Side-chain replacements in a minibinder against a Hyphomicrobiales protein kinase

A phenylalanine at the very tip of the target chain stands out in an otherwise mostly helical site. The target is a protein kinase from Hyphomicrobiales, or possibly one domain of it, and the binder is a 90-residue minibinder. All structures and outcomes here are computed predictions, not measurements.

Target sequence: MSLQKLARELDETARQTALMVEGVTEALEILAESPASQDASVRNAVQLIITALQGQDRIEQRCHNMALAVRQFALLPPTAPDSVYDEIWSSLTLDELRVPSLSGIAARHSHGEAELF

Starting binder sequence: SSDRLRRRLLRRIRRELRRHARRLGVSDEEFDEIFEEYEEELDENLDIIVRLGEKGLRNLSYEEIQEILDAFVEFGRGLMRVVLRIIEAA

Co-folded model of the target and the binder:
């Protein structure tokens, strides 16, 4: 059970990385297709870049928190109960890692654009 | 096979970024200079991600998990630097 959550959160980190790449690619496409005088297209591309930077920041926060958790897991005996692992997850600062029902999949729907600020 | 997957992914990334850079008015020479500056870093981090991903995330040691986490961070940073350089050059 405990390693299953870690595996799921690693998969979610990979997914968020892919979304960041997609957002950057879309921003470059908009800039490439738009005449320089189209203010709305430029603003949209800038917003996509800002969203991608927020995505990178979220990835860094996730990785930092997961690294903290893994360092603590490494100190546990192999027989440690799941409740000890759950306690370590609960000690992290990032909401989407702390609450099992709010794991990365659910959290991305509820935290939208504002989470990375 | 992980070397083949890594090289295919890096070539695809380079190809897509070059396509967009051309459309922004960045010459192929300028793009190559930009991309080559970051290519080794992107390649090294992508190697870690692909190699450890193919091993299976459930099979990784805690040290290997630390390594792939660092690789995700550094790959994303490198990619963003290339993109910002392309936009600056345009």
């Amino acid at each position: 059970m405990s390693l299953q959550k870690l595996a799921r959160e690693l998969d979610e980190t990979a997914r968020q990385t892919a979304l960041m790449v997609e957002g950057v690619t879309e921003a470059l496409e908009i800039l490439a297709e738009s005449p320089a005088s189209q203010d709305a297209s430029v603003r949209n591309a800038v917003q996509l870049i800002i969203t991608a930077l927020q995505g990178q920041d979220r990835i860094e926060q996730r990785c930092h928190n997961m690294a903290l958790a893994v360092r603590q897991f490494a100190l546990l005996p192999p027989t440690a109960p799941d409740s000890v692992y759950d306690e370590i997850w609960s000690s992290l600062t990032l909401d989407e890692l702390r609450v099992p029902s709010l794991s990365g999949i659910a959290a991305r729907h509820s935290h939208g654009e504002a989470e990375l600020f | 096979s992980s070397d083949r997957l890594r090289r295919r992914l890096l070539r695809r990334i380079r190809r897509e970024l070059r396509r967009h850079a051309r459309r922004l008015g960045v010459s192929d020479e300028e793009f190559d200079e930009i991309f080559e500056e970051y290519e080794e870093e992107l390649d090294e981090n992508l190697d870690i991600i692909v190699r450890l991903g193919e091993k299976g995330l459930r099979n990784l040691s805690y040290e290997e998990i630390q390594e792939i986490l660092d690789a995700f961070v550094e790959f994303g940073r490198g990619l963003m630097r290339v993109v910002l350089r392309i936009i600056e050059a345009a």

Replacements are always in the binder. Each variant is built on the running best, initially the starting design, and its replacements carry forward only if it does better.

1. The replacements p.His20Ile/p.Arg58Lys/p.Ile65Glu fall in helix 1, a loop and helix 3, where the starting residues have no reliably modelled contacts. Would dropping this variant mean missing a better binder? Result: No, predicted binding declines. Neither design settles convincingly on the target, so contacts cannot explain the difference.

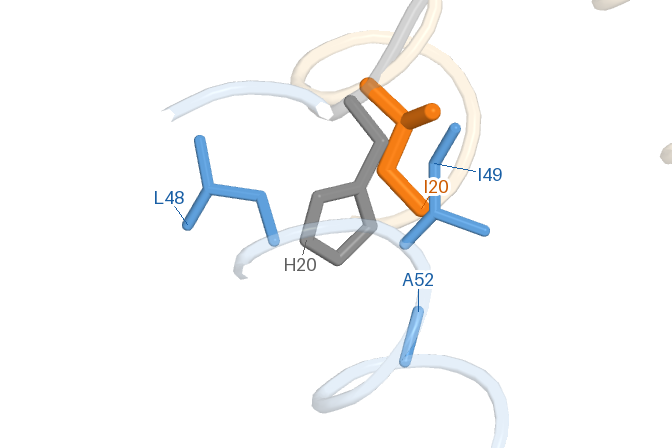
Position 20 in p.His20Ile near target Leu48, Ile49 and Ala52, with the old binder laid onto the new pose (old side chain gray, new orange, target residues blue). Dashes in these pictures mark polar contacts in a single prediction; the text counts only contacts that most of the models share.

2. With p.Leu9Arg/p.His20Ile/p.Val73Ile, two helix 1 residues and one in helix 3 change, again with no dependable contacts beforehand. Does the binder attach better than before? Result: Yes, it is predicted to attach far better, and all three replacements carry forward. Arg9 rests on target Leu116, and Ile20 on target Leu28 and Glu29. Ile73 meets target Glu60 and Cys63, while its backbone hydrogen-bonds to target Gln56. These spread-out contacts may fix the binder's orientation, though no single replacement can take the credit.

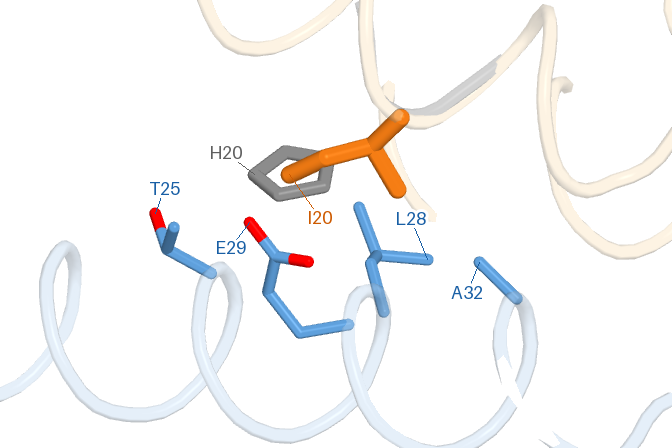
The p.His20Ile replacement beside target Thr25, Leu28, Glu29 and Ala32.

3. In p.Ile13Ala/p.Glu63Asn/p.Leu79Phe, only Leu79 of helix 3 starts with a steady partner, target Val21. Does this variant show enhanced affinity over the running best? Result: Yes, predicted affinity is enhanced, and all three are kept. Phe79 reaches target Val21 and Val24, Ala13 in helix 1 meets target Phe117, and Asn63 makes no lasting contact. Binder Leu57 picks up target Ala7, while binder Arg77 leaves target Glu60. Broader nonpolar contact is a plausible reason for the gain.

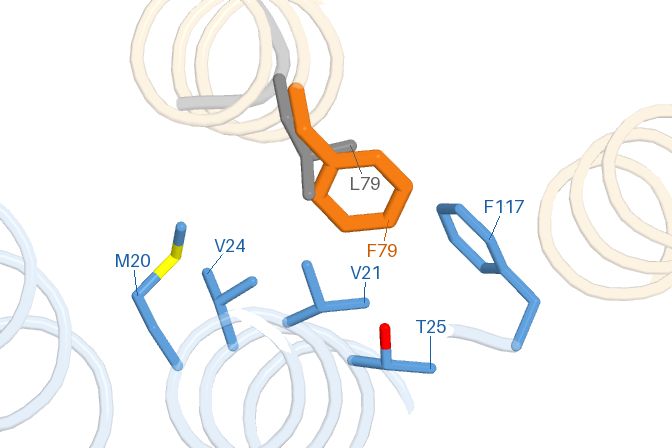
The p.Leu79Phe replacement with target Met20, Val21, Val24, Thr25 and Phe117.

4. Binder Ile20 lies against target Leu28 and Glu29. True or false: p.Ile20Met would cost the binder some of its binding? Result: True, and the predicted loss is large. Methionine touches the same pair, but binder Arg19 loses its salt bridge to target Glu29, while binder Ile87 gains target Ile49. The broken charge pair may contribute, although the contacts do not fully explain so steep a fall.

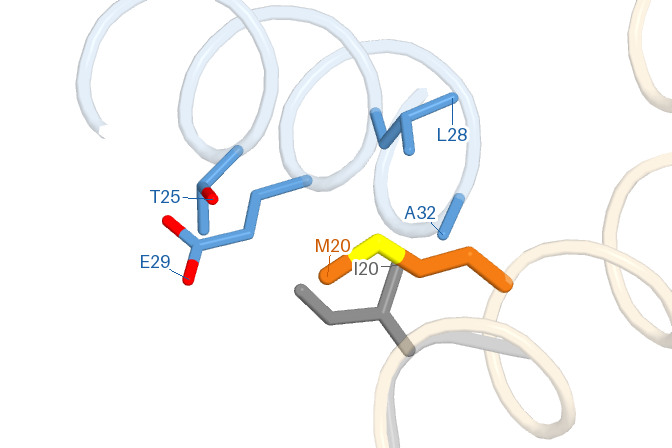
The p.Ile20Met replacement beside target Thr25, Leu28, Glu29 and Ala32.

5. Binder Arg19 pairs with target Glu29, binder Leu60 sits in a loop without a steady partner, and binder Ile73 contacts target Gln56, Glu60 and Cys63. Is p.Arg19His/p.Leu60Trp/p.Ile73Tyr a gain-of-affinity combination? Result: No, it greatly reduces predicted affinity. Tyr73 keeps the old contacts and Trp60 finds target Leu10, but His19 forms no salt bridge. Binder Leu57 also loses target Leu10 and Asp11, and binder Phe72 loses target Cys63. The bulkier rings may be displacing their neighbours.

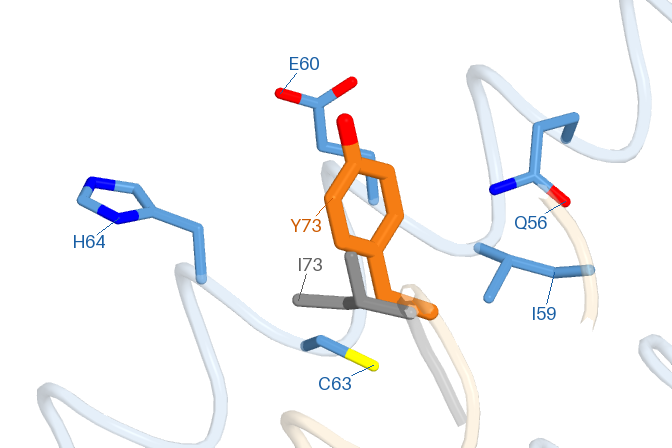
The p.Ile73Tyr replacement with target Gln56, Ile59, Glu60, Cys63 and His64.

6. Binder Phe79 spans target Val21 and Val24. What does the reversal p.Phe79Leu do to the strength of the complex? Result: It weakens the modelled complex. Leucine holds only target Val21, and binder Met80 slips off target Ala52. This isolates one replacement from variant 3 and suggests that the ring's reach across both valines matters.

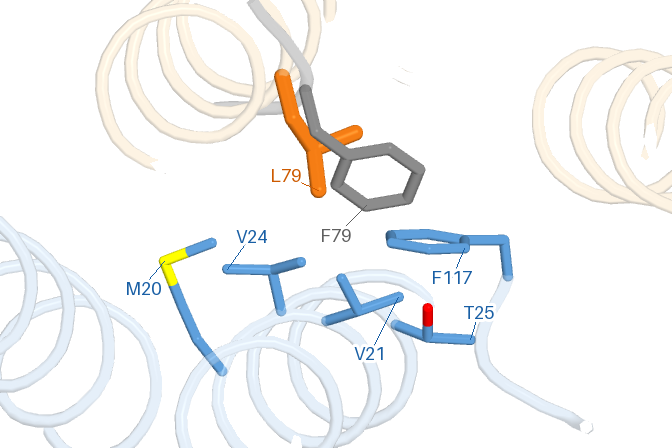
The p.Phe79Leu replacement with target Met20, Val21, Val24, Thr25 and Phe117.

7. The set p.Glu54Ser/p.Phe75Arg/p.Phe79Arg removes an unengaged helix 2 glutamate and two helix 3 rings, Phe75 on target Phe117 and Phe79 on target Val21 and Val24. Would leaving it out mean overlooking a better binder? Result: No, computed binding declines sharply. Both arginines hydrogen-bond to the backbone of target Phe117, and Arg79 lies against target Val21 and Phe117 but misses Val24. Ser54 stays unengaged, and binder Leu57 and Met80 lose contacts. Charged groups probably substitute poorly for rings on this nonpolar patch.

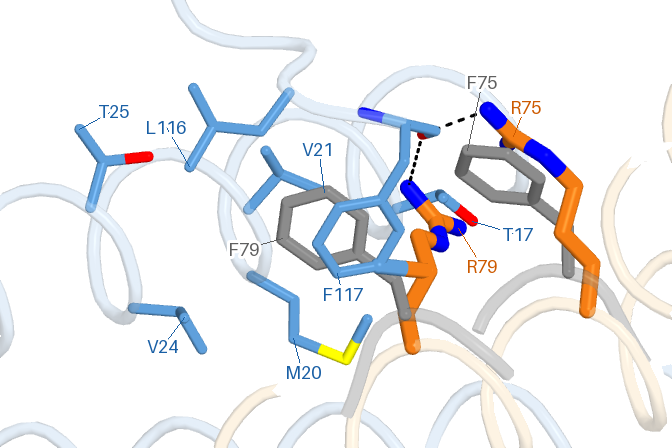
The p.Phe75Arg/p.Phe79Arg replacements near target Val21, Val24, Leu116 and Phe117.

8. Binder Phe72, in helix 3, touches target Thr13, Ala14 and Cys63. After p.Phe72Ala, does the binder hold the target more tightly? Result: No, it is expected to attach far less well, and it no longer has a dependable position on the target. A methyl group presumably cannot fill the space that the ring occupies between target helices.

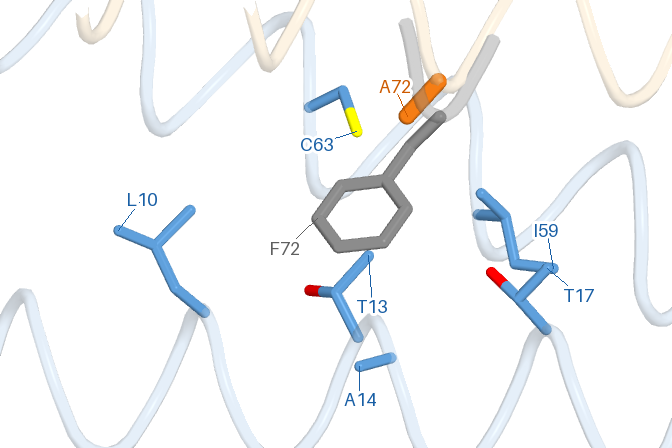
The p.Phe72Ala replacement among target Leu10, Thr13, Ala14, Thr17, Ile59 and Cys63.

9. Binder Phe75 leans on target Phe117. Does the p.Phe75Leu variant have higher affinity than the running best? Result: No, predicted affinity is diminished. Leucine still touches target Phe117, but binder Leu57 shifts from target Leu10 and Asp11 to Leu3 and Leu6. Binder Met80 loses target Ala52, and binder Ile65 gains target Val70. A phenyl ring may simply fit this spot more closely.

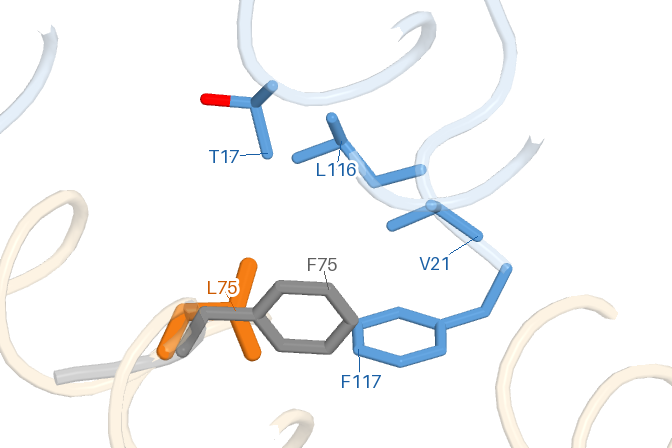
The p.Phe75Leu replacement with target Thr17, Val21, Leu116 and Phe117.

10. Binder Ile20 contacts target Leu28 and Glu29. In binder helix 3, Gly76 grazes target Met20 and Gln56, and Val83 sits on target Val24 and Leu28. True or false: p.Ile20Arg/p.Gly76Asn/p.Val83Ile would sacrifice binding? Result: True, much predicted binding is lost, and no reliable arrangement emerges. Larger side chains at 76 or 83 could crowd the interface, but this variant cannot separate the three effects.

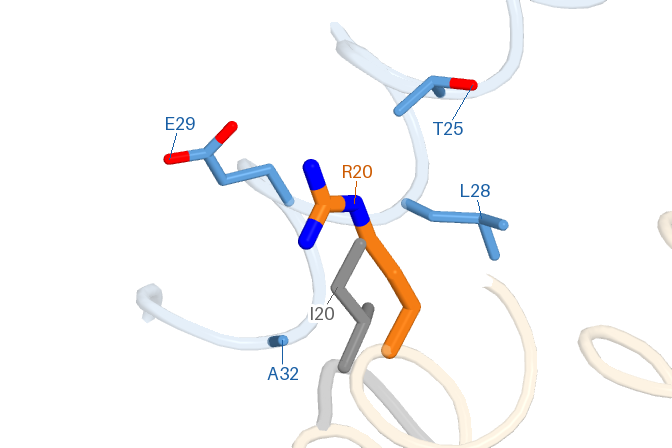
The p.Ile20Arg replacement with target Thr25, Leu28, Glu29 and Ala32.

11. Binder Arg23, in helix 1, forms a salt bridge with target Glu29 and touches Ala32. Binder Arg58 meets target Gln4, and binder Phe72 meets target Thr13, Ala14 and Cys63. Does p.Arg23Val/p.Arg58His/p.Phe72Leu bring a gain in affinity? Result: No, modelled affinity falls steeply, and the binder's placement becomes uncertain. Losing the salt bridge, the ring or both could be responsible.

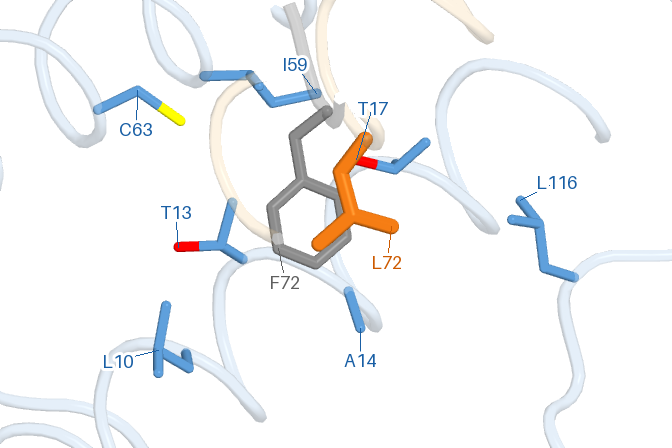
The p.Phe72Leu replacement near target Thr13, Ala14 and Cys63, with the variant laid onto the earlier design's pose.

12. Here p.Ile20Arg comes alone, replacing the isoleucine beside target Leu28 and Glu29. How does it affect the strength of the complex? Result: It strengthens the predicted complex and carries forward. Arg20 keeps both contacts, adds target Thr25 and forms a salt bridge with target Glu29. Its hydrocarbon stem seems to preserve the packing while its tip pairs with the acid. The loss in variant 10 therefore probably involves the other replacements.

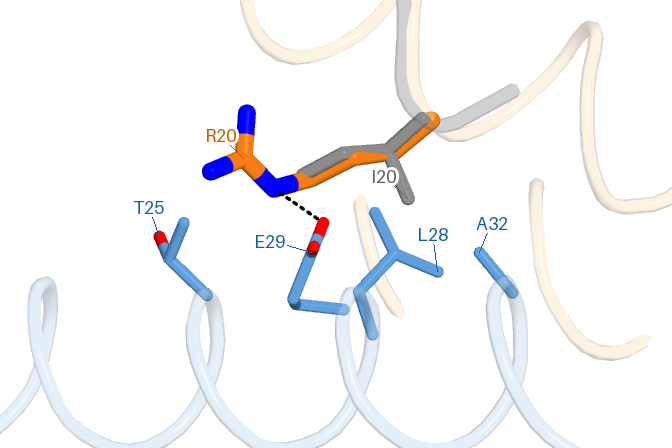
The p.Ile20Arg replacement beside target Thr25, Leu28, Glu29 and Ala32.

13. With binder Arg20 in place, p.Phe72Ala again removes the ring that meets target Thr13, Ala14 and Cys63. Would skipping this variant mean missing a better binder? Result: No, expected binding drops greatly, and once more the binder cannot be placed with confidence. The added salt bridge apparently cannot make up for the missing ring.

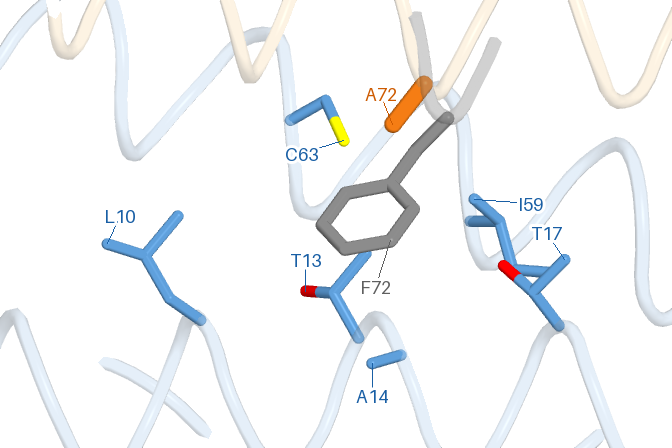
The p.Phe72Ala replacement among target Leu10, Thr13, Ala14, Thr17, Ile59 and Cys63.

14. Binder Ile49, in helix 2, touches target Leu116. In binder helix 3, Tyr62 covers target Val70, Phe73 and Ala74, and Phe72 covers target Thr13, Ala14 and Cys63. After p.Ile49Val/p.Tyr62Met/p.Phe72Ile, is attachment any better? Result: No, it is predicted to be far worse. Met62 keeps the tyrosine's partners and adds target Leu3, but Val49 loses target Leu116 and Ile72 loses target Ala14. Binder Arg20 and Leu57 also give up some packing. The shortened side chains at 49 and 72 are plausible causes.

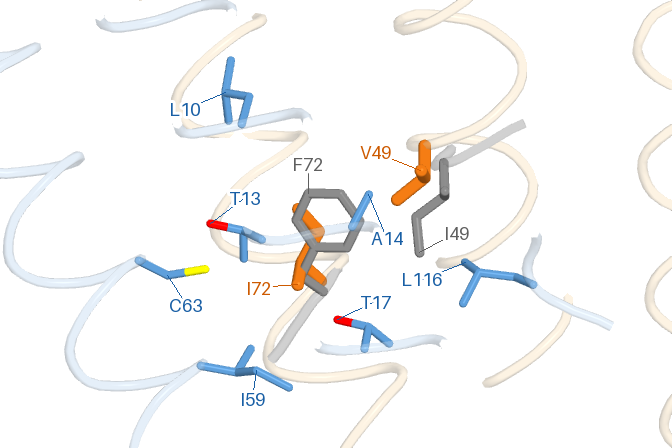
The p.Ile49Val/p.Phe72Ile replacements near target Thr13, Ala14, Cys63 and Leu116.

15. On its own, p.Phe72Ile puts a branched side chain where the ring touches target Thr13, Ala14 and Cys63. Is it a gain-of-affinity replacement? Result: No, it greatly reduces computed affinity. Ile72 retains only target Cys63, and binder Leu57, Ile65 and Ile86 lose target Asp11, Leu10 and Leu28, respectively. Being nonpolar seems insufficient here without the ring's length and flat shape.

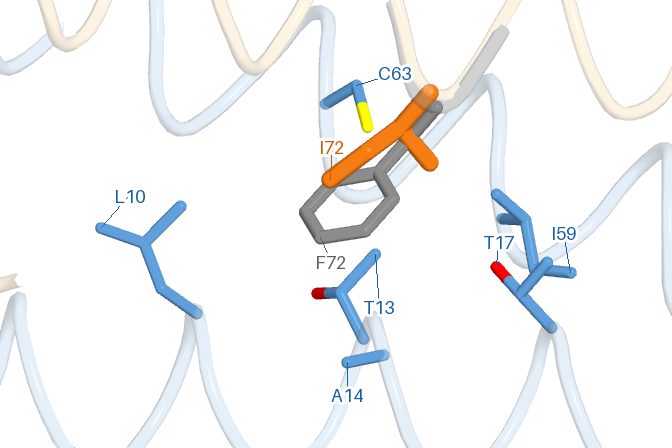
The p.Phe72Ile replacement among target Leu10, Thr13, Ala14, Thr17, Ile59 and Cys63.

16. The replacement p.Phe75Tyr adds a hydroxyl to the ring resting on target Phe117. What happens to the strength of the complex? Result: It is predicted to weaken. Tyr75 only brushes target Val21, Leu116 and Phe117, although binder Tyr62 gains target Leu3. The polar hydroxyl may keep the ring from settling among these nonpolar residues.

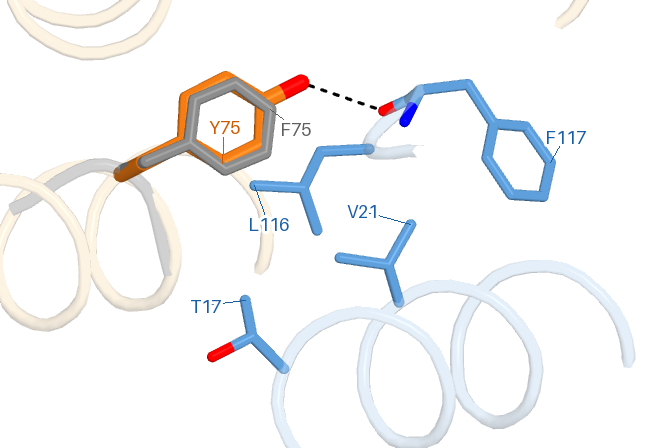
The p.Phe75Tyr replacement with target Thr17, Val21, Leu116 and Phe117.

17. Binder Leu84, late in helix 3, makes glancing contact with target Ile49. Would setting p.Leu84Phe aside mean passing over a better binder? Result: No, modelled binding declines. Phe84 does lie against target Ile49 and Leu53, but binder Gln66 loses target Val70. Extra bulk at one end of the helix may loosen the other.

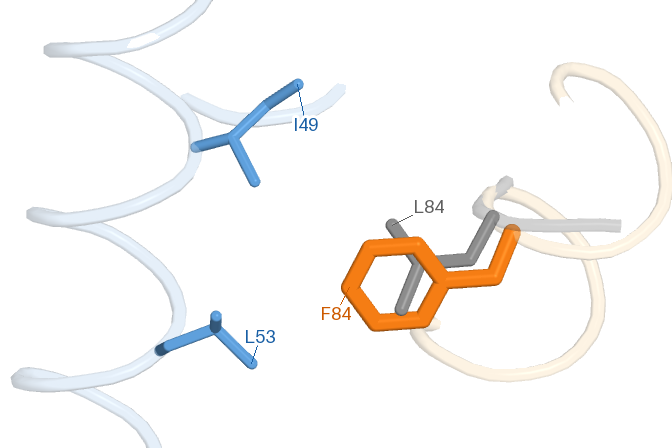
The p.Leu84Phe replacement beside target Ile49 and Leu53.

18. Binder Leu46, in helix 2, touches target Phe117. In binder helix 3, Ile73 contacts target Gln56, Glu60, Cys63 and His64, and Ile87 meets target Leu28 and Leu31. Does p.Leu46Lys/p.Ile73Leu/p.Ile87Arg help the binder attach? Result: No, it is expected to attach far less well, with no trustworthy placement. Charges facing nonpolar partners are a likely cause, though the altered branching at 73 may contribute.

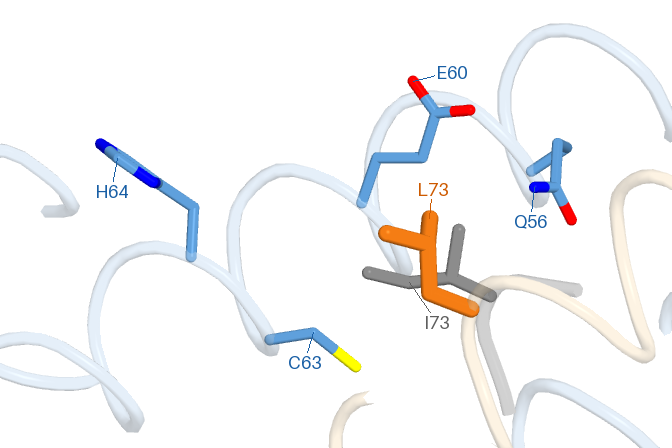
The p.Ile73Leu replacement with target Gln56, Glu60, Cys63 and His64.

The overall best is variant 12, which has a confidently modelled interface and is predicted to bind far better than the starting design. It differs from the start by p.Leu9Arg/p.Ile13Ala/p.His20Arg/p.Glu63Asn/p.Val73Ile/p.Leu79Phe.

Final binder sequence: SSDRLRRRRLRRARRELRRRARRLGVSDEEFDEIFEEYEEELDENLDIIVRLGEKGLRNLSYNEIQEILDAFIEFGRGFMRVVLRIIEAA

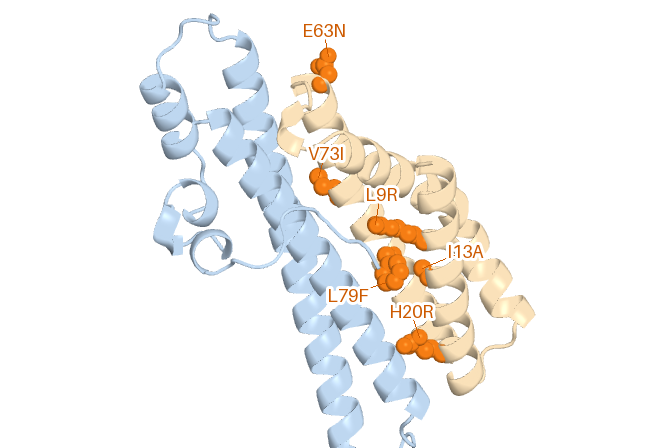
The whole final complex, with the target pale blue, the binder pale orange and side chains that differ from the start as orange spheres.

For this target, the predictions favor a largely nonpolar face on binder helix 3, built around three phenylalanines. Phe72 fits against target Thr13, Ala14 and Cys63, Phe75 against target Phe117, and Phe79 across target Val21 and Val24. Binder Tyr62, Leu69, Ile73, Met80, Val83 and Ile87 extend that face, while binder Arg9, Ala13, Leu46 and Ile49 hold the target's tail, although none of these is tested alone. Near target Glu29 the predictions favor positive charge, supplied by binder Arg20 and Arg23.

They disfavor smaller side chains at binder position 72, leucine at 75 or 79, tyrosine at 75, methionine at 20 and phenylalanine at 84. Judging only from combined replacements, charged side chains at 46, 75, 79 and 87 are also best avoided.